# Side-chain chemistry of a minibinder against a HIT domain-containing protein

This site on a HIT domain-containing protein posed a mixed chemical problem. A strand offered backbone hydrogen bonds, while the neighbouring helix interleaved nonpolar side chains with charged and polar ones. A binder had to cover the nonpolar surface while leaving the polar groups access to water or a partner.

Target sequence: MQTFLAYARFDLYPVSPGHLLLIPFRHVASFFEATEAEQAALLSLVHDARRLLDEQYAPDGYNIGVNIGAAAGQSVMHLHVHVIPRYQGDMEEPKGGVRGVIPGKRGY

Starting minibinder, 78 residues: MIFLLKIETLDDGSKVIRLVRIDGDRAQLLISIIGENHSFVMDEERPYDNVPPFNVEGAKEISREEFERIYDEIESLF

Computed backbone of the complex, before any changes:
């Protein structure tokens, strides 16, 4: 019997063309509460996402991240790993990347 | 209307399944990767001119009935 631990799908509200969500099937809110097997499945999906997004969208880069807890902006209490393709010119000053979760702190 | 199927196996044993429905100048592209413990799906419509040729090169034409059966099997995984 085959039981999947995680899956990937497009974000309903994408921030860029190809924005994917990687999601465990089990209801777990935090990456830290996912089992080792679930974390391994999510990592495999990151590689699958990169393969298909390179092929279908040819992005110039990626941001990968999770929101854990309300303080980090988590609004749905079910773990979502974001894979966000980036394209040259998609913002004026991209330097800093994920530091931009606190907008005034992105630059350095 | 043309229905296409392309299947390949990756080095780790995962299956990549591509279903393409071409309807005039528009296409539906469903790509799934089925691994040991995980499943991946991308399902979208786009202009056919915007479908990378790799998705259709070497694909097999199939019936509407077979396309719909495979589509439903993939969807049942989610």
């Amino acid at each position: 019997m085959q039981t999947f631990l995680a899956y990937a799908r497009f974000d309903l509200y994408p921030v860029s063309p190809g924005h994917l969500l990687l999601i465990p099937f089990r209801h777990v809110a935090s990456f830290f509460e996912a089992t080792e097997a679930e974390q391994a499945a999510l990592l495999s999906l990151v590689h699958d996402a990169r393969r298909l997004l390179d092929e279908q969208y040819a992005p110039d880069g990626y941001n990968i991240g999770v929101n854990i807890g309300a303080a980090a902006g988590q609004s749905v209490m079910h773990l979502h790993v974001h894979v966000i393709p980036r394209y040259q010119g998609d913002m004026e000053e991209p330097k800093g990347g994920v530091r931009g979760v606190i907008p005034g702190k992105r630059g350095y | 209307m043309i229905f296409l199927l392309k299947i390949e196996t990756l080095d780790d044993g995962s299956k990549v399944i591509r279903l393409v429905r071409i309807d005039g100048d528009r296409a539906q592209l469903l790509i799934s990767i089925i691994g040991e413990n995980h499943s991946f799906v991308m399902d979208e419509e786009r202009p056919y001119d915007n479908v990378p040729p790799f998705n259709v090169e070497g694909a097999k034409e199939i019936s509407r009935e077979e396309f719909e059966r495979i589509y439903d099997e993939i969807e049942s995984l989610f």

All structures and binding effects here were computed rather than measured, and may be mistaken.

At the start, the binder's fourth strand and the loop before it paired with the backbone of target Leu5, Ala6 and Ala8. Its side chains met the target helix between Ser44 and Tyr57. Each step mutated the working design, meaning the best binder up to that point.

## Step 1: Asn37His

Under Asn37His, predicted affinity moved sharply downward. Binder Asn37, in the loop before the fourth strand, had rested against target Leu5 and shared a backbone hydrogen bond with it. The variant could not be placed reliably. Histidine has the same backbone groups, so its ring may have disturbed the loop's shape or fit. Asn37 stayed.

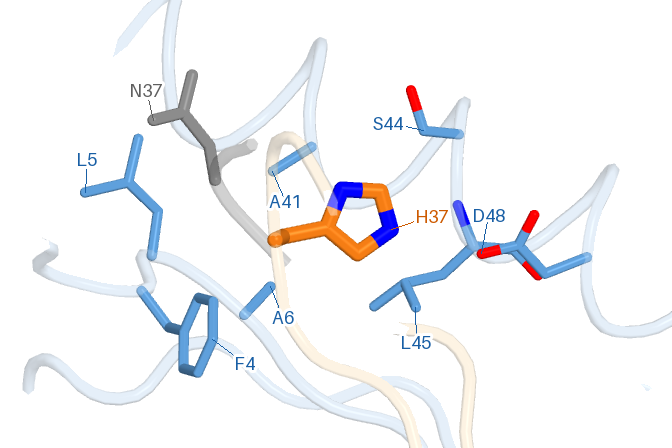
Asn37His is overlaid on the earlier pose near target Phe4, Leu5 and Ala6, with the old side chain gray, the new one orange and target residues blue. The close-ups each come from a single predicted structure, whose polar contacts are dashed; the text goes by what most predictions agree on, which may be fewer bonds.

## Step 2: Leu10Glu

For Leu10Glu, the computed result was a loss of binding relative to the working design. Leu10, on the binder's first strand, had lain against target Arg51. Glutamate made no lasting contact despite its complementary charge, and binder Glu44 lost touch with target Phe10. Nonpolar packing apparently suited this arginine better, and leucine was retained.

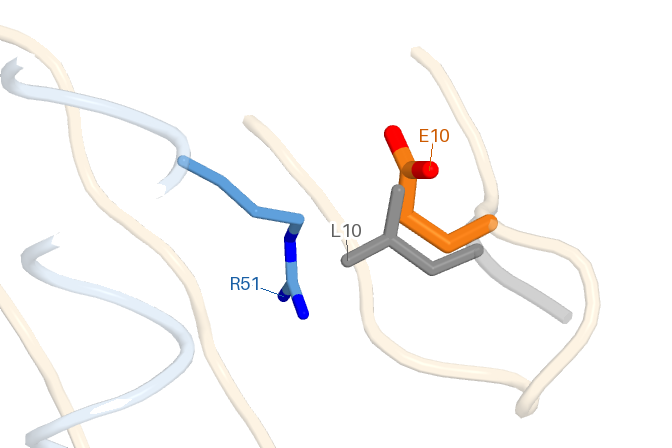
Leu10Glu is shown with target Arg51.

## Step 3: Arg18His

All told, the Arg18His variant was predicted to bind more weakly. Arg18, on the binder's second strand, had formed a salt bridge with target Glu55. No dependable binding geometry emerged for histidine, which is shorter and mostly neutral and probably could not replace that pairing. The mutation was dropped.

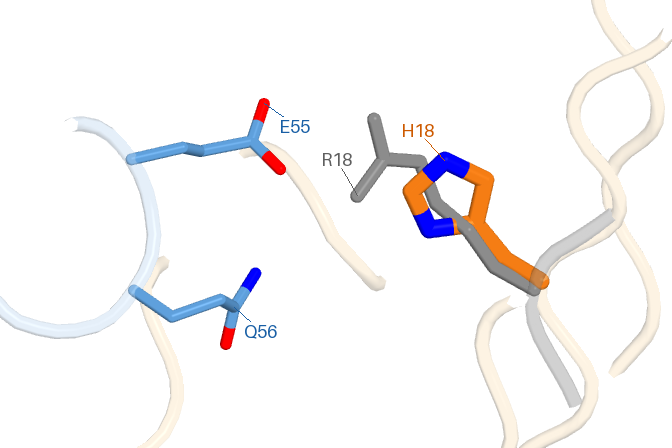
Arg18His is shown with target Glu55 and Gln56.

## Step 4: Glu44Trp

Glu44Trp was classed as affinity-lowering in the prediction. On the binder's fourth strand, Glu44 had touched target Phe10 and hydrogen-bonded to target Tyr57. Tryptophan adds bulk and removes the carboxylate acceptor. Either could have mattered, but the variant's placement was too uncertain to tell. Glu44 remained.

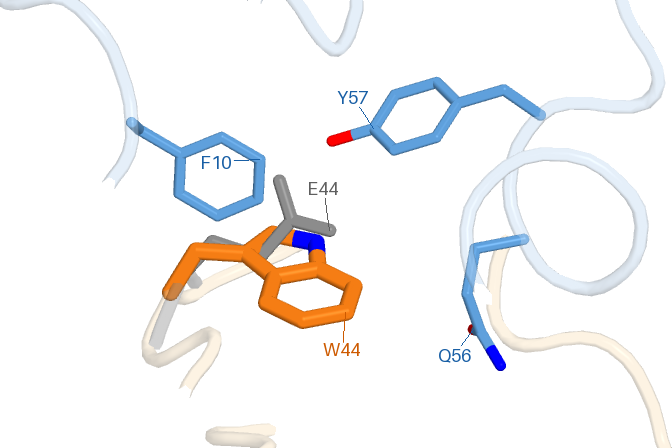
Glu44Trp appears beside target Phe10, Gln56 and Tyr57.

## Step 5: His38Leu

Swapped into the working design, His38Leu severely impaired modelled binding. His38, on the binder's fourth strand, had sat against target Ser44 and Leu45 and hydrogen-bonded to Asp48. The variant gave no trustworthy complex and was set aside. A purely nonpolar side chain may have been a poor match for this partly polar patch.

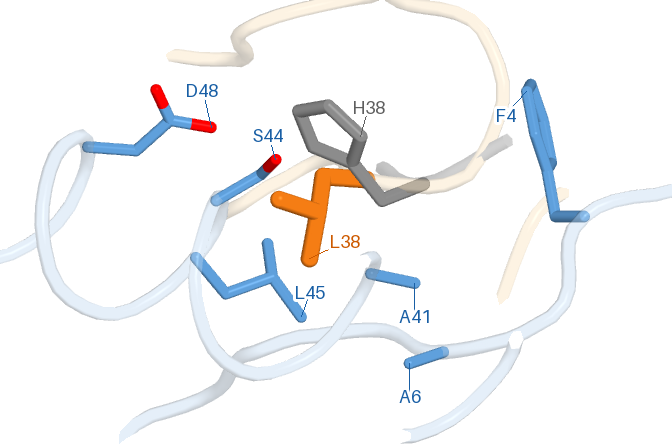
His38Leu is overlaid on the earlier pose near target Ser44, Leu45 and Asp48.

## Step 6: Leu29Tyr

Assessed for binding, the Leu29Tyr variant was predicted to hold the target far less strongly than the working design. Leu29, on the binder's third strand, had only grazed target Gln56, and the variant's position was unresolved. So marginal a contact did not explain the loss. Leucine was kept.

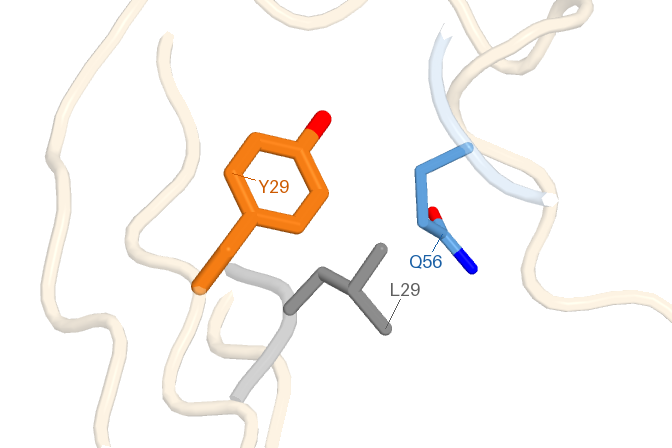
Leu29Tyr is shown with target Gln56.

## Step 7: Asn55His

With Asn55His, computed affinity fell steeply. Asn55, in a binder loop, had hydrogen-bonded to target Gln56. Histidine can also form hydrogen bonds, but its different reach and geometry may not have suited that partner. No reliable complex was available to check this, and Asn55 stayed.

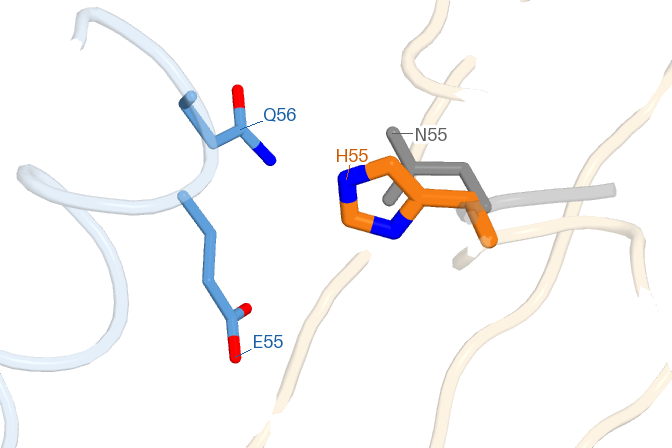
Asn55His appears beside target Glu55 and Gln56.

## Step 8: Leu29Ser

The predicted result for Leu29Ser was a large loss of binding. Binder Leu29 had merely brushed target Gln56, and the serine variant could not be positioned with confidence. Since both a larger and a smaller replacement fared badly, leucine may have supported the binder's own fold. It was again retained.

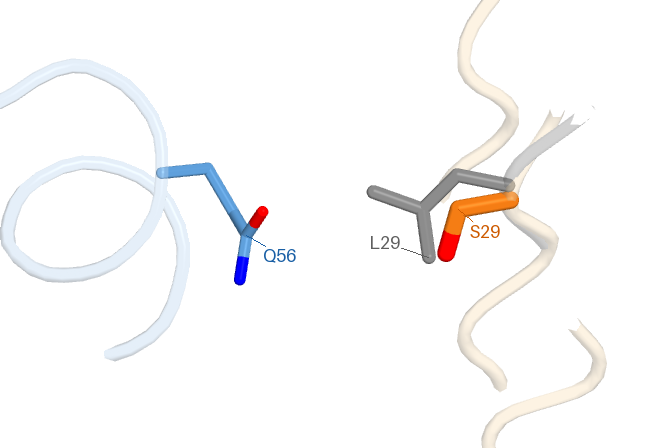
Leu29Ser is overlaid on the earlier pose near target Gln56.

## Step 9: His38Phe

Overall, the His38Phe variant was expected to bind more weakly. Phenylalanine kept a ring where binder His38 had met target Ser44, Leu45 and Asp48, but lacked histidine's nitrogens. Its contacts were uncertain, although the result agreed with His38Leu in suggesting a need for polarity. The working design was unchanged.

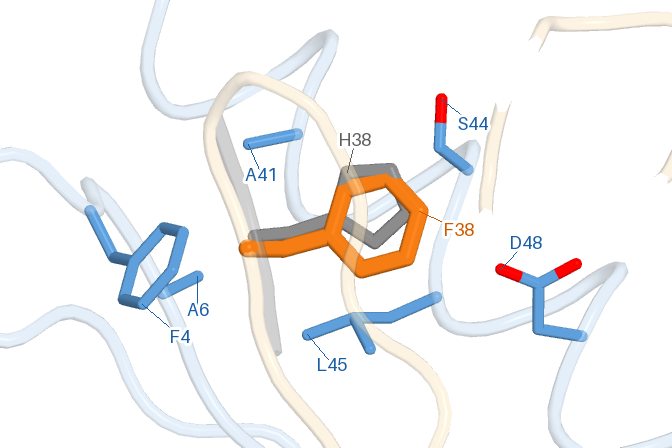
His38Phe is shown with target Ser44, Leu45 and Asp48.

## Step 10: Met42Val

Met42Val registered as a mutation that lowered predicted affinity. From the binder's fourth strand, Met42 had reached target Phe10, Leu52, Gln56 and Tyr57. Valine kept only Phe10 and Leu52, and binder Ile33 also lost its contact with target Leu52. The shorter side chain seemed unable to span the patch, so methionine remained.

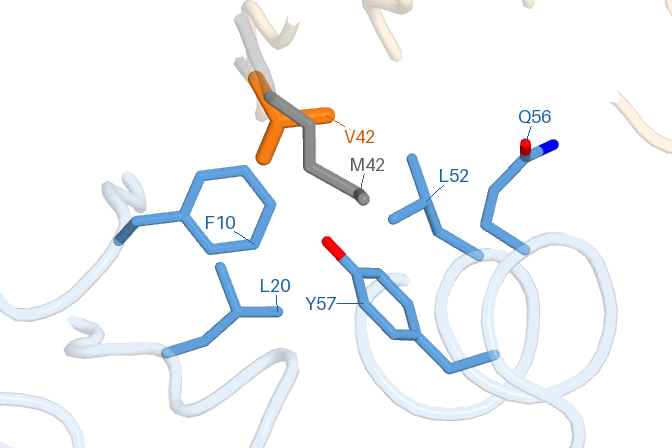
Met42Val appears among target Phe10, Leu20, Leu52, Gln56 and Tyr57.

## Step 11: Gly35Trp

Introduced into the working design, Gly35Trp greatly weakened computed binding. Gly35, in a binder loop, had made only glancing contact with target Phe4, and the variant had no well-defined placement. Glycine permits backbone angles that other residues resist, so the loop may have needed that freedom. The mutation was discarded.

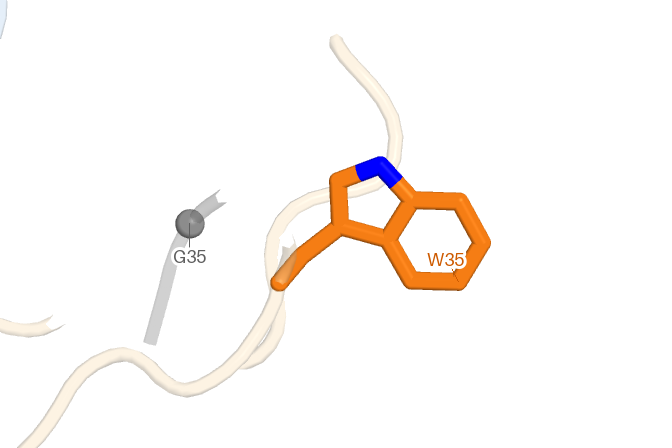
Gly35Trp is overlaid on the earlier pose, with no target residue close enough to be drawn.

## Step 12: Phe40Met

The Phe40Met variant was modelled as binding far less strongly than the working design. Phe40, on the binder's fourth strand, had nestled among target Ala8, Leu20, Leu45, Asp48, Ala49 and Leu52. Methionine yielded no credible arrangement. Although it is also hydrophobic, its flexible, unbranched chain may have fitted this largely nonpolar pocket poorly. It was not adopted.

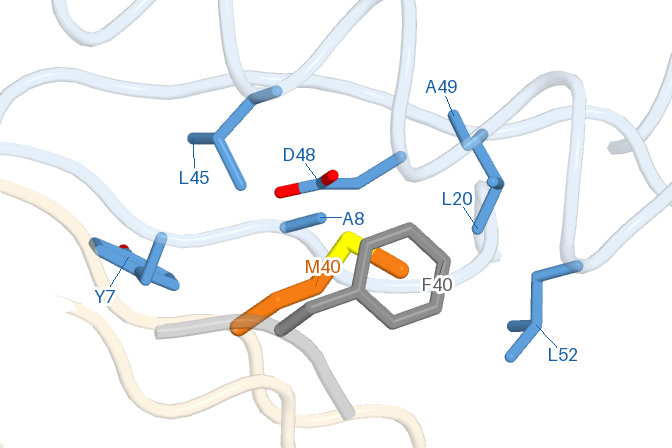
Phe40Met appears among target Ala8, Leu20, Leu45, Asp48, Ala49 and Leu52.

## Step 13: Phe78Ile

Under Phe78Ile, predicted affinity moved upward. The binder's terminal residue leaned on target Tyr7 both before and after, so that contact did not require an aromatic ring. Elsewhere, binder Arg46 gained a hydrogen bond to the backbone of target Gln56. The benefit may therefore have come from a small resettling of the interface. Ile78 entered the working design.

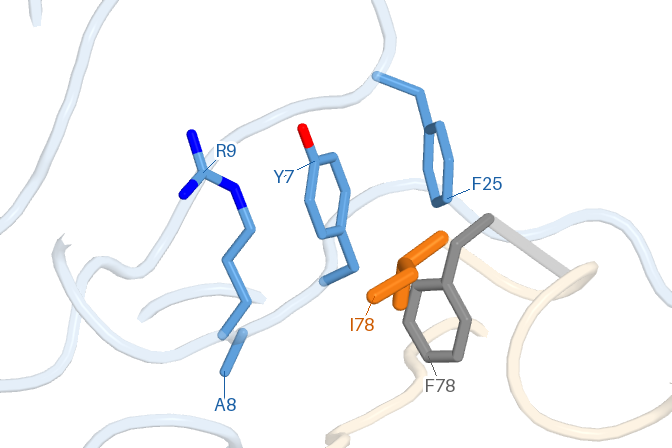
Phe78Ile is shown with target Tyr7, Ala8, Arg9 and Phe25.

## Step 14: Phe54Ser

For Phe54Ser, the computed result was a large gain in binding over the working design. Phe54, in a binder loop, had rested against target Glu55. Serine preserved the contact and added a hydrogen bond to the same residue. A small hydroxyl donor is a more natural neighbour for a carboxylate than a nonpolar ring, which plausibly explained the gain. Ser54 was carried forward with Ile78.

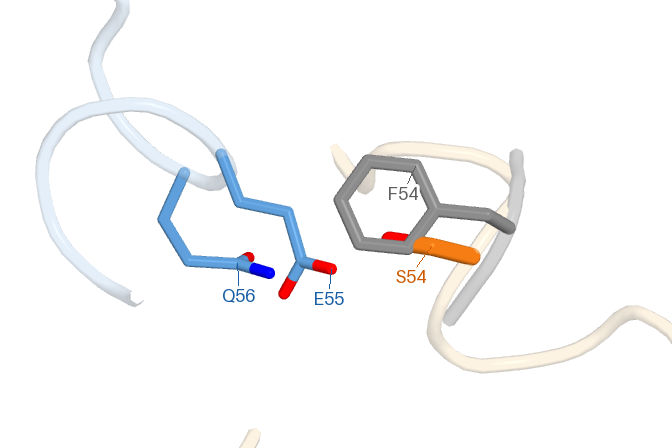
Phe54Ser appears beside target Glu55 and Gln56.

## Step 15: Arg18His with Ser54 and Ile78

All told, Arg18His in this background was predicted to bind far more weakly. The salt bridge from binder Arg18 to target Glu55 disappeared, and histidine found no stable partner. Binder Ile31, Met42 and Glu44 also lost contact with target Gln56, Leu52 and Phe10, respectively.

Hydrogen bonds appeared from binder His38 to target Asp48 and from binder Arg46 to target Gln56, and binder Pro52 met target Glu55. These apparently could not make up for the lost charge pair and packing. Arg18 stayed.

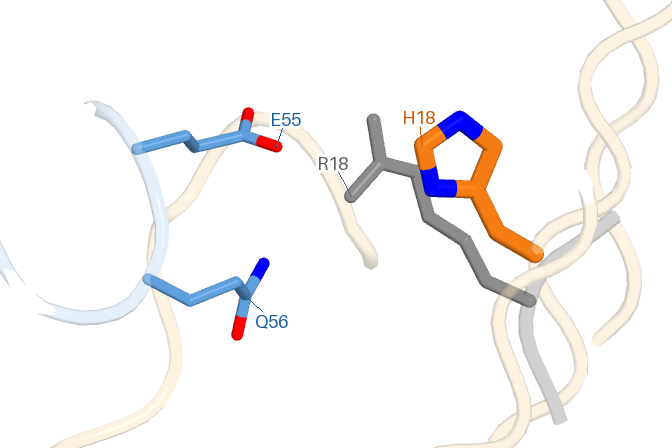
Arg18His is shown with target Glu55 and Gln56.

## Step 16: His38Phe with Ser54 and Ile78

Here His38Phe was classed as strongly affinity-lowering in the prediction. In this working design, binder His38 touched target Ser44 and Leu45 without the earlier hydrogen bond to Asp48, so breaking that bond could not explain the result. Phenylalanine kept those contacts and also pressed against Asp48, while binder Leu10 parted from target Arg51. Covering a carboxylate with a nonpolar ring may have cost more than the extra packing returned. Histidine was retained.

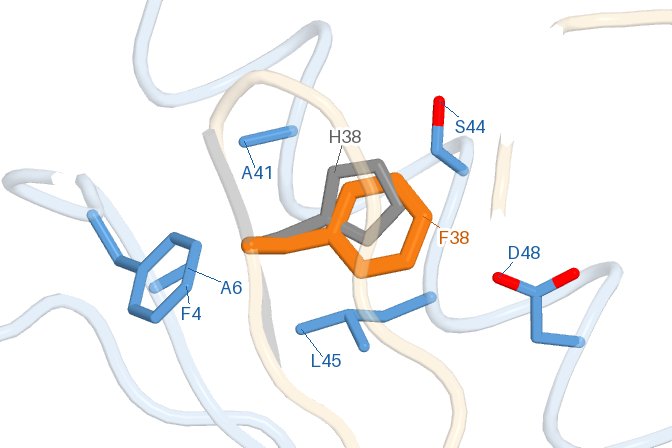
His38Phe appears beside target Ser44, Leu45 and Asp48.

## Step 17: Phe40Leu

Swapped into the working design, Phe40Leu boosted predicted binding. Binder Leu40 kept the contacts with target Ala8, Asp48 and Ala49 but gave up those with Leu20, Leu45 and Leu52, so the contacts alone did not explain the gain. Compact, branched leucine may have fitted with less strain than phenylalanine and less disorder than methionine, although methionine had been tried in an earlier background. Leu40 was kept.

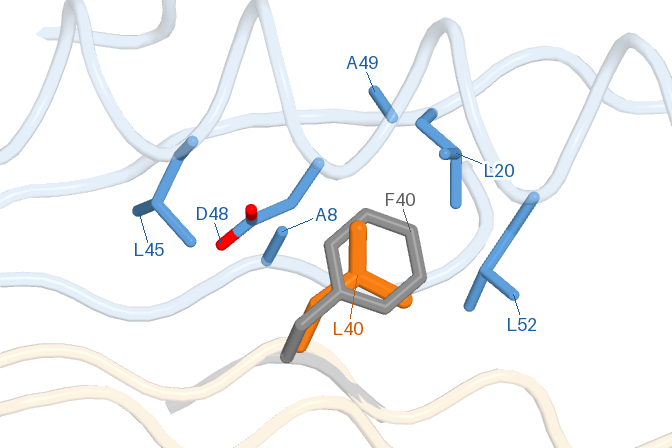
Phe40Leu appears among target Ala8, Leu20, Leu45, Asp48, Ala49 and Leu52.

## Phe40Leu, Phe54Ser and Phe78Ile together

The best design overall combined these mutations. It was predicted to bind far better than the start, and its interface was modelled with confidence.

Final sequence: MIFLLKIETLDDGSKVIRLVRIDGDRAQLLISIIGENHSLVMDEERPYDNVPPSNVEGAKEISREEFERIYDEIESLI

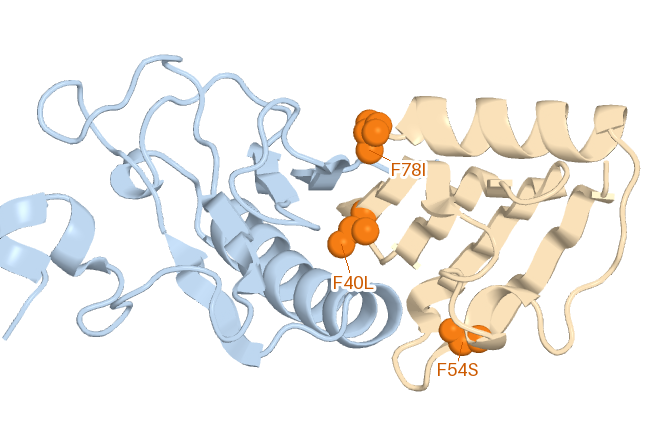
The whole final complex shows the target in pale blue and the binder in pale orange, with the side chains changed by Phe40Leu, Phe54Ser and Phe78Ile as orange spheres.

The predictions favored a binder whose Asn37, Ser39 and Val41 paired backbone to backbone with target Leu5, Ala6 and Ala8. Around that pairing, they favored nonpolar side chains of particular shapes: leucine at binder position 40 against target Ala8 and Ala49, a long methionine at 42 reaching target Phe10 and Tyr57, leucine at 10 against target Arg51, and isoleucine at 78 against target Tyr7.

The polar groups of the target helix were best met by polar partners. Target Glu55 took a salt bridge from binder Arg18 and a hydrogen bond from binder Ser54. Target Gln56 hydrogen-bonded with binder Asn55 and Arg46, and target Tyr57 with binder Glu44. Beside target Ser44 and Asp48, binder His38 was preferred to either nonpolar replacement.

The predictions argued against setting nonpolar rings at binder positions 38 and 54, shortening Arg18 or Met42, or placing methionine at 40. They also disfavored the bulkier replacements tried at 37, 44 and 55, and supported keeping binder Leu29 and Gly35, even though both scarcely met the target.